Side-chain swaps in an antibody against a Neobacillus DUF1797 protein

The target is a DUF1797 domain-containing protein from Neobacillus, possibly a single domain of it: MSLAYTQILFETMRYFNHTEIYSTFKEEDQTPILSVCFKNNQYEITYHKTQNIELYDKLESVLTIIHGL

The starting antibody Fv, numbered sequentially along each chain: VH: QVQLQESGPGLVKPSETLSLTCAVSGYSVIYLAAAGWIRQPPGKGLEWIGSIYPLEHTSYNPSLKSRVTISVDTSKNQFSLKLSSVTAADTAVYYCAGFNLPRDRGFNWGQGTLVTVSS VL: QSVLTQPPSVSAAPGQKVTISCSGSSSNIGSYYVSWYQQLPGTAPKLLIYDNNKRASGIPDRFSGSKSGTSATLGITGLQTGDEADYYCGTHDNSKTYVFGGGTKLEIK

Predicted structure:
């Protein structure tokens, strides 16, 4: 998924607030790594293996995490 | 400078499927935050039919949902509407519209195309 | 019957000011950004106002928008005969749908 498309996806999540759009990012073997959604005025990242949740205000923070995978 | 142009048959018989295509130019269809269809019966107001969002998430007007499919063809830079089982009540001007987040954050409309449902 | 309520028509003389109201609920106007569209006779709608109060590119500053609670307002000052059109408000709804007002016909007398 390109940087430009990922940015539009996350901006869409924020702008529409209640679209129930969220994205799951996976390993090459389709094993889920994390999911991203937007709620409570923050991006919420859920890590599938640990079930840890991280909250971010800024789009740039989330983009850095996604492109570091 | 996103430009949108509707195309498809102007006359559809009752019970058949209305099929329209929106050609997008000046911008890639995959970067639209929403690609939507809106209709307007002659002399009446605007009715949102549905939109397709990134990752091909769709939302449809509940009154039409059972009959509507919106899809994207990225290779042609187009998105489309299919409305099944049409009646005379589906006669309207059909607009495609793109929702652009970087600028002018609202629907940017095509010219519209009249579709008449007649036996 | 539209989810958002607008007056069916308003009228004013050239050079005057008019406001057009759009009444909704907490599930739409109260939660989401409002847009306004102008539809000149025989043409497609055109975006005038987005994000409640921001003018689209090329729209003169005599068009303005505002939102308070569950209501939105379009203001037009210095009315010109070319402003005679139908005006629609629109916004998203908690039901993941997009909703329009019924439209307001502006007549310039």
């Amino acid at each position: 998924m390109s940087l430009a498309y990922t940015q539009i996806l996350f901006e869409t999540m924020r702008y529409f607030n209640h679209t129930e759009i969220y994205s799951t990012f996976k390993e090459e073997d389709q094993t889920p790594i994390l999911s991203v959604c937007f709620k409570n005025n923050q991006y919420e990242i859920t890590y599938h293996k640990t079930q840890n949740i991280e909250l971010y205000d800024k789009l740039e923070s989330v983009l850095t995490i996604i492109h570091g995978l | 400078q996103v430009q949108l142009q509707e195309s498809g048959p102007g006359l559809v018989k009752p019970s058949e499927t209305l099929s329209l295509t929106c050609a997008v130019s000046g911008y890639s269809v995959i970067y639209l935050a929403a690609a939507g269809w809106i209709r307007q019966p002659p002399g009446k107001g605007l009715e949102w039919i549905g939109s397709i969002y990134p990752l091909e998430h769709t939302s449809y007007n509940p009154s039409l949902k059972s009959r509507v499919t919106i899809s994207v063809d990225t290779s042609k830079n187009q998105f489309s509407l299919k409305l099944s089982s049409v009646t005379a009540a589906d006669t309207a001007v059909y607009y495609c519209a793109g929702f652009n987040l970087p600028r002018d954050r609202g629907f940017n409309w095509g010219q519209g195309t009249l579709v008449t449902v007649s036996s | 019957q539209s989810v958002l309520t607008q007056p069916p028509s308003v009228s004013a003389a050239p050079g005057q000011k008019v406001t057009i109201s759009c009444s909704g609920s907490s599930s739409n106007i109260g939660s989401y950004y409002v847009s306004w569209y102008q539809q000149l006779p025989g043409t497609a709608p055109k975006l005038l106002i987005y994000d409640n109060n921001k003018r689209a590119s090329g729209i003169p500053d005599r068009f303005s928008g505002s939102k308070s609670g569950t209501s939105a307002t379009l203001g037009i000052t210095g009315l010109q005969t070319g402003d005679e059109a139908d005006y629609y408000c629109g916004t998203h709804d908690n039901s993941k749908t997009y909703v329009f007002g019924g439209g307001t016909k502006l007549e310039i007398k």

All structures and outcomes here come from prediction, and real binding may differ.

We begin with a variant carrying heavy-chain L101V and R105Y plus light-chain Y33N. Predicted binding is reduced. All three original residues touch target Y15, and R105 makes a backbone hydrogen bond with it. Now V101 reaches only target E11, while Y105 and N33 merely graze Y15, which also loses its hydrogen bond to light-chain D51. Loosening the hold on this helical tyrosine probably hurts, though we cannot single out one swap.

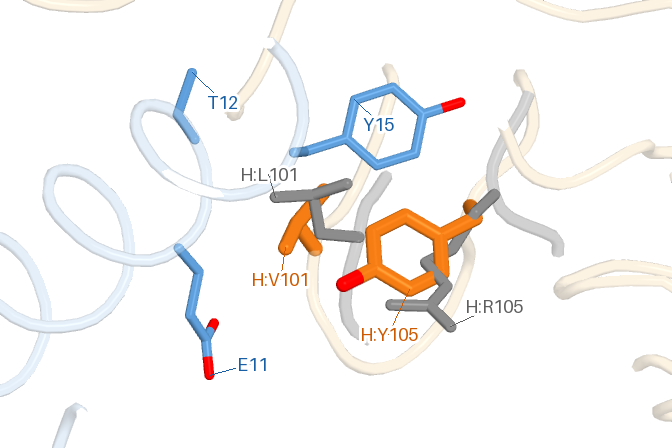
Heavy-chain L101V and R105Y beside target E11, T12 and Y15, with old side chains gray, new ones orange and target residues blue. In every panel, a dashed line is a polar contact in that particular model; some don't hold up in repeat predictions, and the text doesn't count them.

Heavy-chain S59Y, in CDR-H2, comes out behind in the prediction. The serine has no steady contact, whereas the tyrosine rests against target T19 and hydrogen-bonds to its backbone. But heavy-chain L55 loses its backbone hydrogen bond to target Y5, so a gain on one side may be paid for on the other. The starting sequence remains our working design.

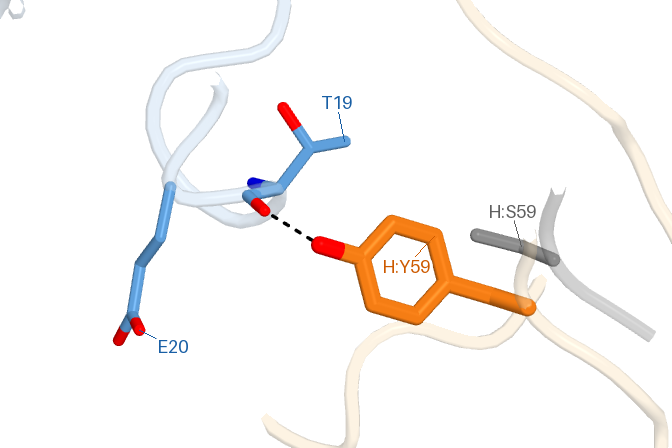
Heavy-chain S59Y with target T19 and E20.

Pairing heavy-chain H57Y with light-chain H92D improves predicted binding. Y57 keeps the histidine's contact with target I21, and the longer side chain adds a hydrogen bond to the backbone of target Y22. D92, in CDR-L3, still touches target F16 and adds H18. These gains plausibly outweigh the loss of the bond between light-chain D51 and target Y15. Both swaps enter the working design, sharing the credit.

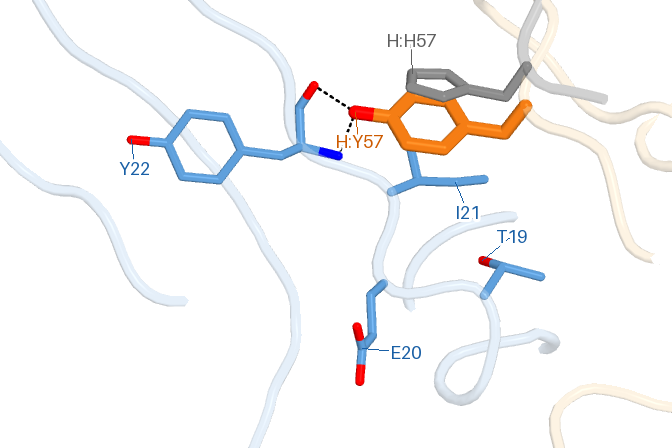
Heavy-chain H57Y with target T19, E20, I21 and Y22.

With light-chain D51T, in CDR-L2, predicted binding is reduced. Aspartate and threonine alike only brush target Y15 here, so the local contacts explain little. The losses lie in the heavy chain, where Y31, L101 and R105 lose packing against target A4, T12 and Y15 respectively, perhaps through a shift in the pose.

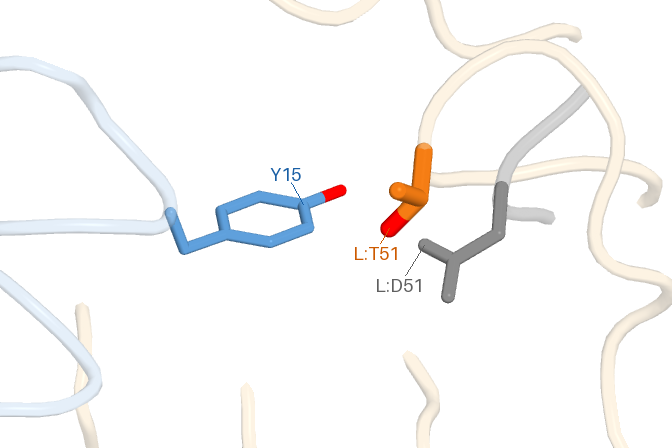
Light-chain D51T with target Y15.

The next variant combines heavy-chain L55M and L101G with light-chain Y33H, and it falls far behind in the prediction. In the working design, L55 touches target Y5, L9 and S23, L101 lies along E11, T12 and Y15, and Y33 meets Y15. The variant cannot be placed reliably. Glycine removes a hydrophobic side chain and can loosen a loop, making it a suspect, but any of the swaps could contribute.

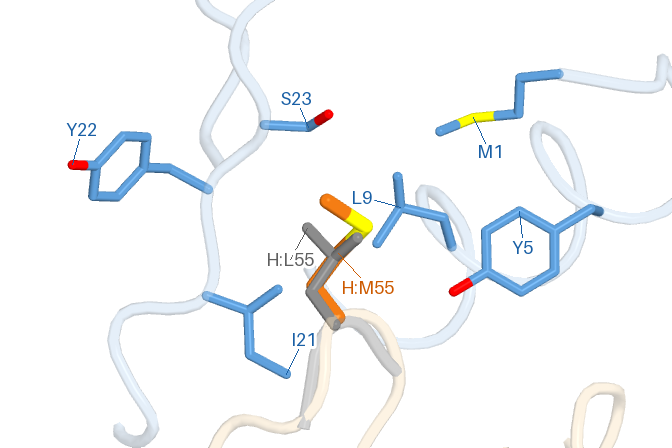
Heavy-chain L55M with target M1, Y5, L9, I21, Y22 and S23.

Heavy-chain Y53I, on its own, greatly reduces predicted binding. This CDR-H2 tyrosine spans target F16, T19 and I21, and with isoleucine no trustworthy complex emerges. Hydrophobicity alone seems insufficient where a broad ring bridges several residues.

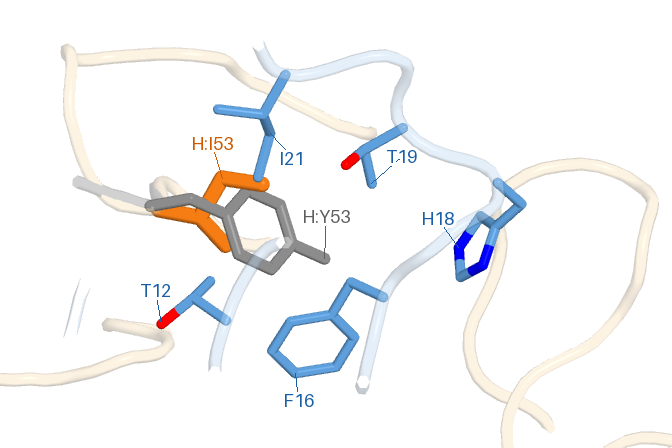
Heavy-chain Y53I with target T12, F16, H18, T19 and I21.

Heavy-chain A33L, Y53H and Y57W together come out far behind in the prediction. Where A33 touches only target T12, leucine also reaches I8, E11, Y15 and F16. H53 keeps the tyrosine's partners and adds T12, while W57 touches target I21 and Y22 but lacks the backbone hydrogen bond. Meanwhile heavy-chain Y31, L101 and P102 lose contacts along the target helix. The leucine may be crowding its neighbours, and more contacts need not mean a better fit.

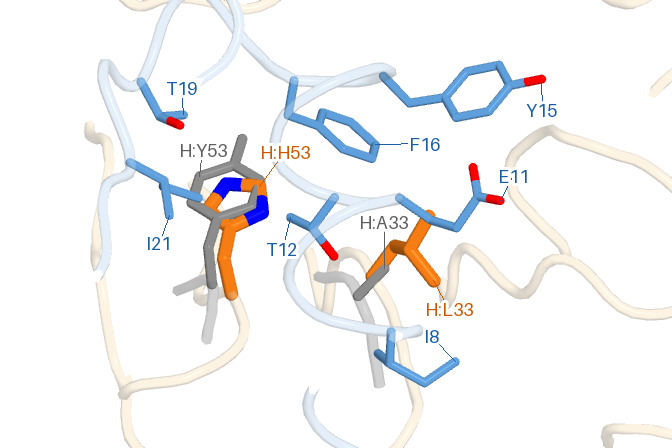
Heavy-chain Y53H and A33L with target I8, E11, T12, Y15, F16, T19 and I21.

Predicted binding drops with heavy-chain F99I, in CDR-H3. Phenylalanine touches both target Y15 and F16, but the smaller isoleucine keeps only F16, and heavy-chain P102 slips away from target I8. In this setting, nothing appears to make up for the lost packing.

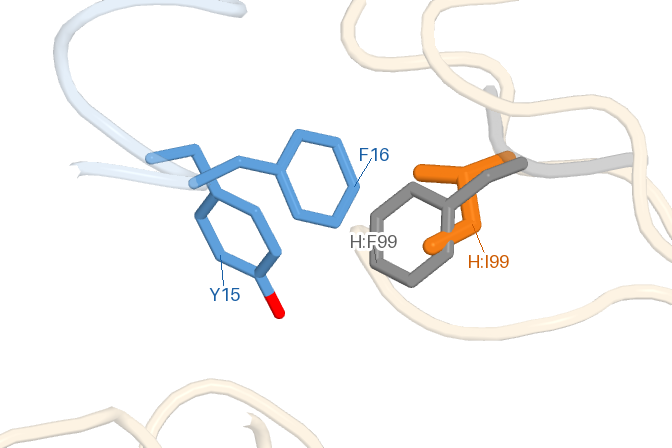
Heavy-chain F99I with target Y15 and F16.

Heavy-chain S59Y returns, now alongside Y57 and light-chain D92, and predicted binding is improved. The serine only skims target T19, while the tyrosine again packs there and bonds to the backbone. This time heavy-chain L55 keeps its bond to target Y5, and light-chain D51 regains its bond to Y15. The value of a swap evidently depends on its surroundings, and Y59 joins the working design.

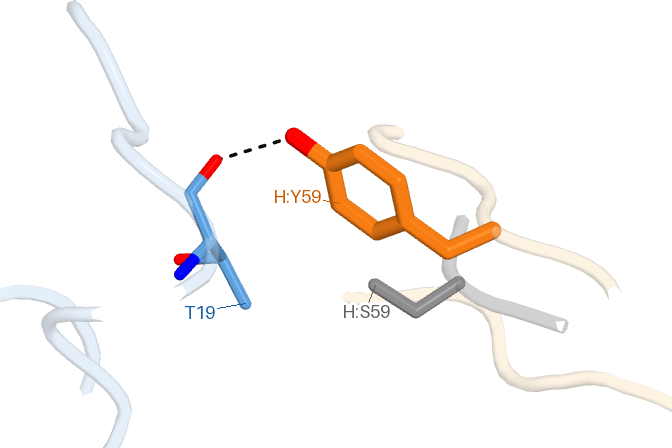
Heavy-chain S59Y with target T19.

Heavy-chain A35L, in CDR-H1, comes out ahead in the prediction and is carried forward. Neither alanine nor leucine has a steady contact with the target, although heavy-chain P54 newly meets target L9. Leucine might support the loops from within the antibody, but the contacts do not establish a reason.

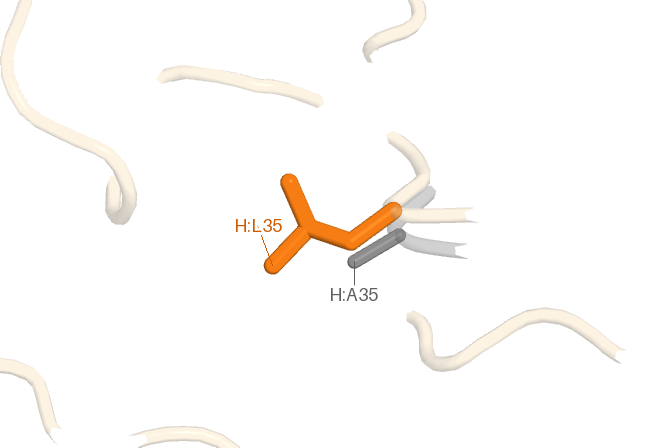
Heavy-chain A35L, with no target residue near enough to draw.

For heavy-chain P54V and R103Y with light-chain D51Q, predicted binding is reduced. Proline touches target L9 and T12, and valine adds Y5 and I8, plus a backbone hydrogen bond to Y5 as heavy-chain L55 loses its own. Position 103 has no steady contact with either side chain. Q51 rests against target Y15 without the aspartate's hydrogen bond, a possible cost that this combination cannot isolate.

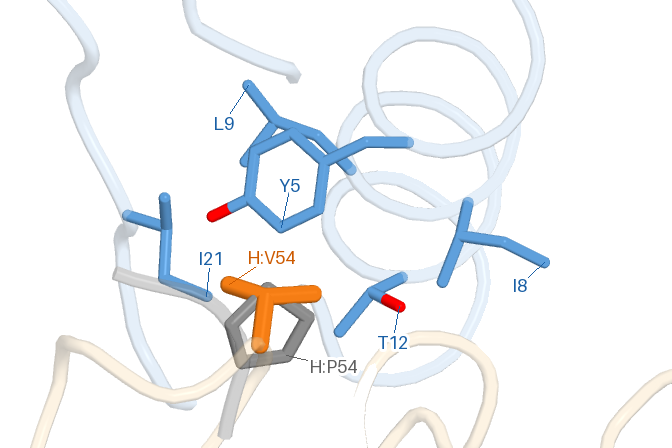
Heavy-chain P54V with target Y5, I8, L9, T12 and I21.

A variant with heavy-chain Y53V and F99Y and light-chain D51Y lands far behind in the prediction. The original residues hold target Y15, F16, T19 and I21 between them, and their replacements yield no dependable pose. That fits the earlier cost of removing the ring at heavy-chain 53, although the other swaps may matter too.

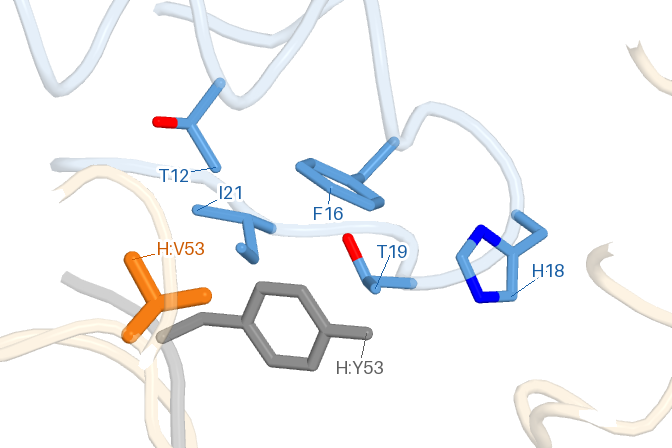
Heavy-chain Y53V, with the variant laid onto the earlier design's pose, beside target T12, F16, H18, T19 and I21.

Light-chain D51Q alone sharply reduces predicted binding. The aspartate's hydrogen bond to target Y15 disappears, glutamine finds no steady contact, and heavy-chain I30 leaves target Y5. A short, charged acceptor seems to suit this spot better than a longer, neutral amide. The earlier variant containing Q51 suffered less, so its other swaps may have cushioned the loss.

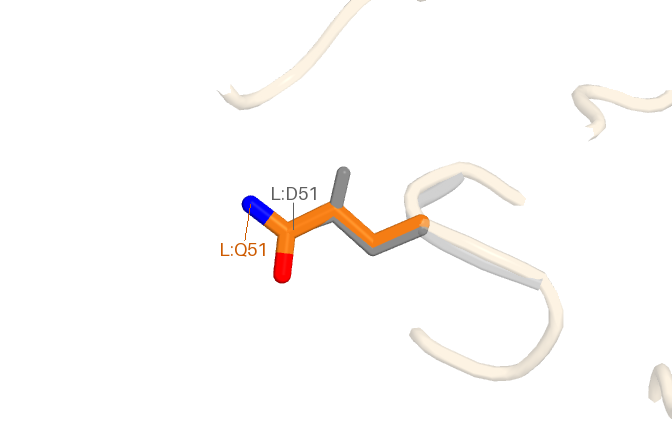
Light-chain D51Q, with the old binder laid onto the new pose and no target residue near enough to draw.

Heavy-chain Y59I trails the working design in the prediction. Isoleucine still lies against target T19 but has no hydroxyl to offer its backbone. That suggests the tyrosine's hydrogen bond contributes beyond simple packing.

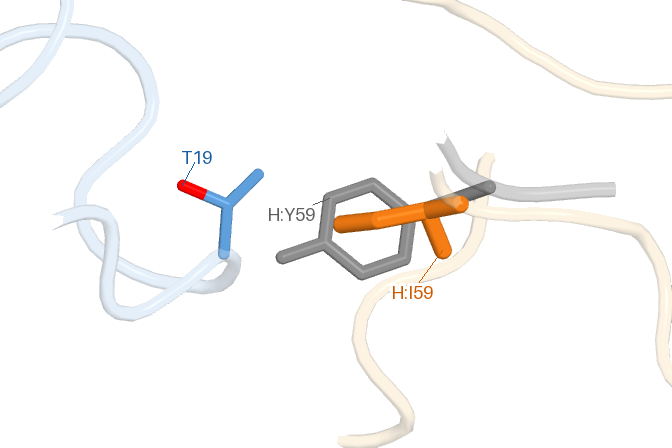
Heavy-chain Y59I with target T19.

Heavy-chain P54V, L55V and F99I together improve predicted binding. V54 again extends from target L9 and T12 to Y5 and I8, and takes over the backbone hydrogen bond to Y5, which fits valine having the backbone NH that proline lacks. V55 gives up target L9 and S23 and just grazes Y5, while heavy-chain E56 gains a hydrogen bond to Y5. I99 again keeps only target F16, but heavy-chain L101 now reaches F16 too. Heavy-chain Y57 loses its bond to target Y22. The tighter fit along the helix may outweigh the losses, and all three swaps enter the working design, even though F99I alone was unfavorable.

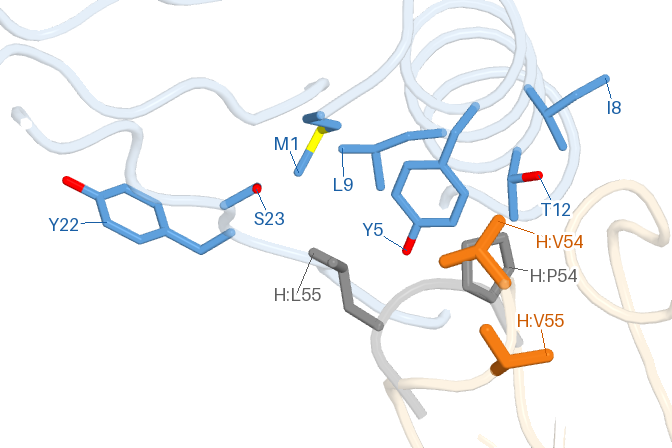
Heavy-chain P54V and L55V with target M1, Y5, I8, L9, T12, Y22 and S23.

With heavy-chain A33Y, predicted binding is greatly reduced. Alanine sits against target T12, and the tyrosine variant gives no reliable complex. As with the variant containing leucine here, the likely trouble is too much bulk against the helix.

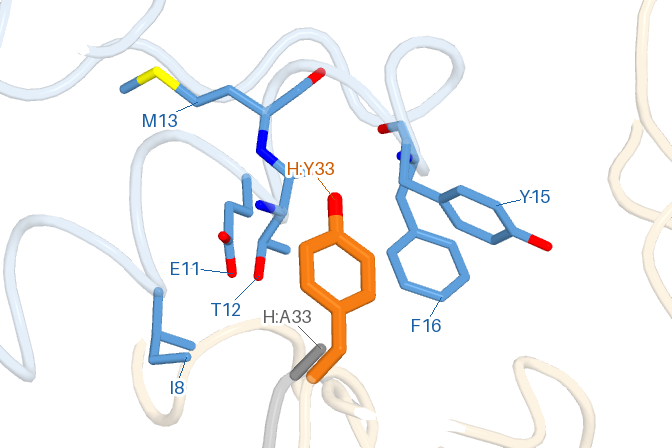
Heavy-chain A33Y, with the variant laid onto the earlier design's pose, beside target I8, E11, T12, M13, Y15 and F16.

Heavy-chain Y57I comes out far behind in the prediction. Both side chains touch target I21, and the bond to Y22 is already absent, so the local contacts do not explain the drop. Elsewhere, heavy-chain V54 loses packing against target Y5, and L101 trades target F16 for T12. The tyrosine may help set the overall pose.

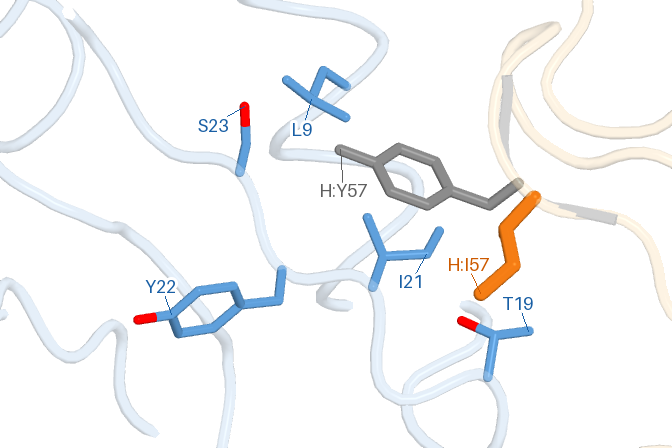
Heavy-chain Y57I with target L9, T19, I21, Y22 and S23.

The best design overall carries heavy-chain A35L, P54V, L55V, H57Y, S59Y and F99I with light-chain H92D. It has a confidently modelled interface and comes out far ahead of the start in the prediction: VH: QVQLQESGPGLVKPSETLSLTCAVSGYSVIYLAALGWIRQPPGKGLEWIGSIYVVEYTYYNPSLKSRVTISVDTSKNQFSLKLSSVTAADTAVYYCAGINLPRDRGFNWGQGTLVTVSS VL: QSVLTQPPSVSAAPGQKVTISCSGSSSNIGSYYVSWYQQLPGTAPKLLIYDNNKRASGIPDRFSGSKSGTSATLGITGLQTGDEADYYCGTDDNSKTYVFGGGTKLEIK

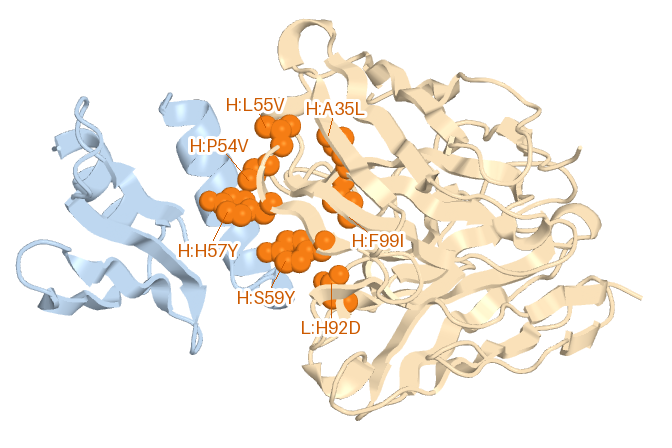
The whole final complex, with the target pale blue, the binder pale orange and side chains that differ from the start as orange spheres.

So what does this target want? The predictions favor a binder that covers the helical face from Y5 to Y15 and continues across F16 to I21. Along the helix, they favor a small residue at heavy-chain 33 and, in the combination we saw, valine at 54 with E56 hydrogen-bonding to target Y5. Target Y15 is best surrounded by heavy-chain L101 and R105 and light-chain Y33, with aspartate at light-chain 51 as its hydrogen-bond partner.

Target F16 takes hydrophobic contacts from heavy-chain 53, 99 and 101. Tyrosines are favored at heavy-chain 53, 57 and 59, covering target F16, I21 and T19. At the edge, light-chain Y32 and D92 meet target H18, and light-chain K96 forms a salt bridge with target E20, although Y32 and K96 are never varied here.

The predictions argue against bulk at heavy-chain 33, aliphatic replacements for those CDR-H2 tyrosines, and giving up light-chain D51. They also favor judging each swap in context, since heavy-chain S59Y and F99I both lose in one setting and still belong to the best design.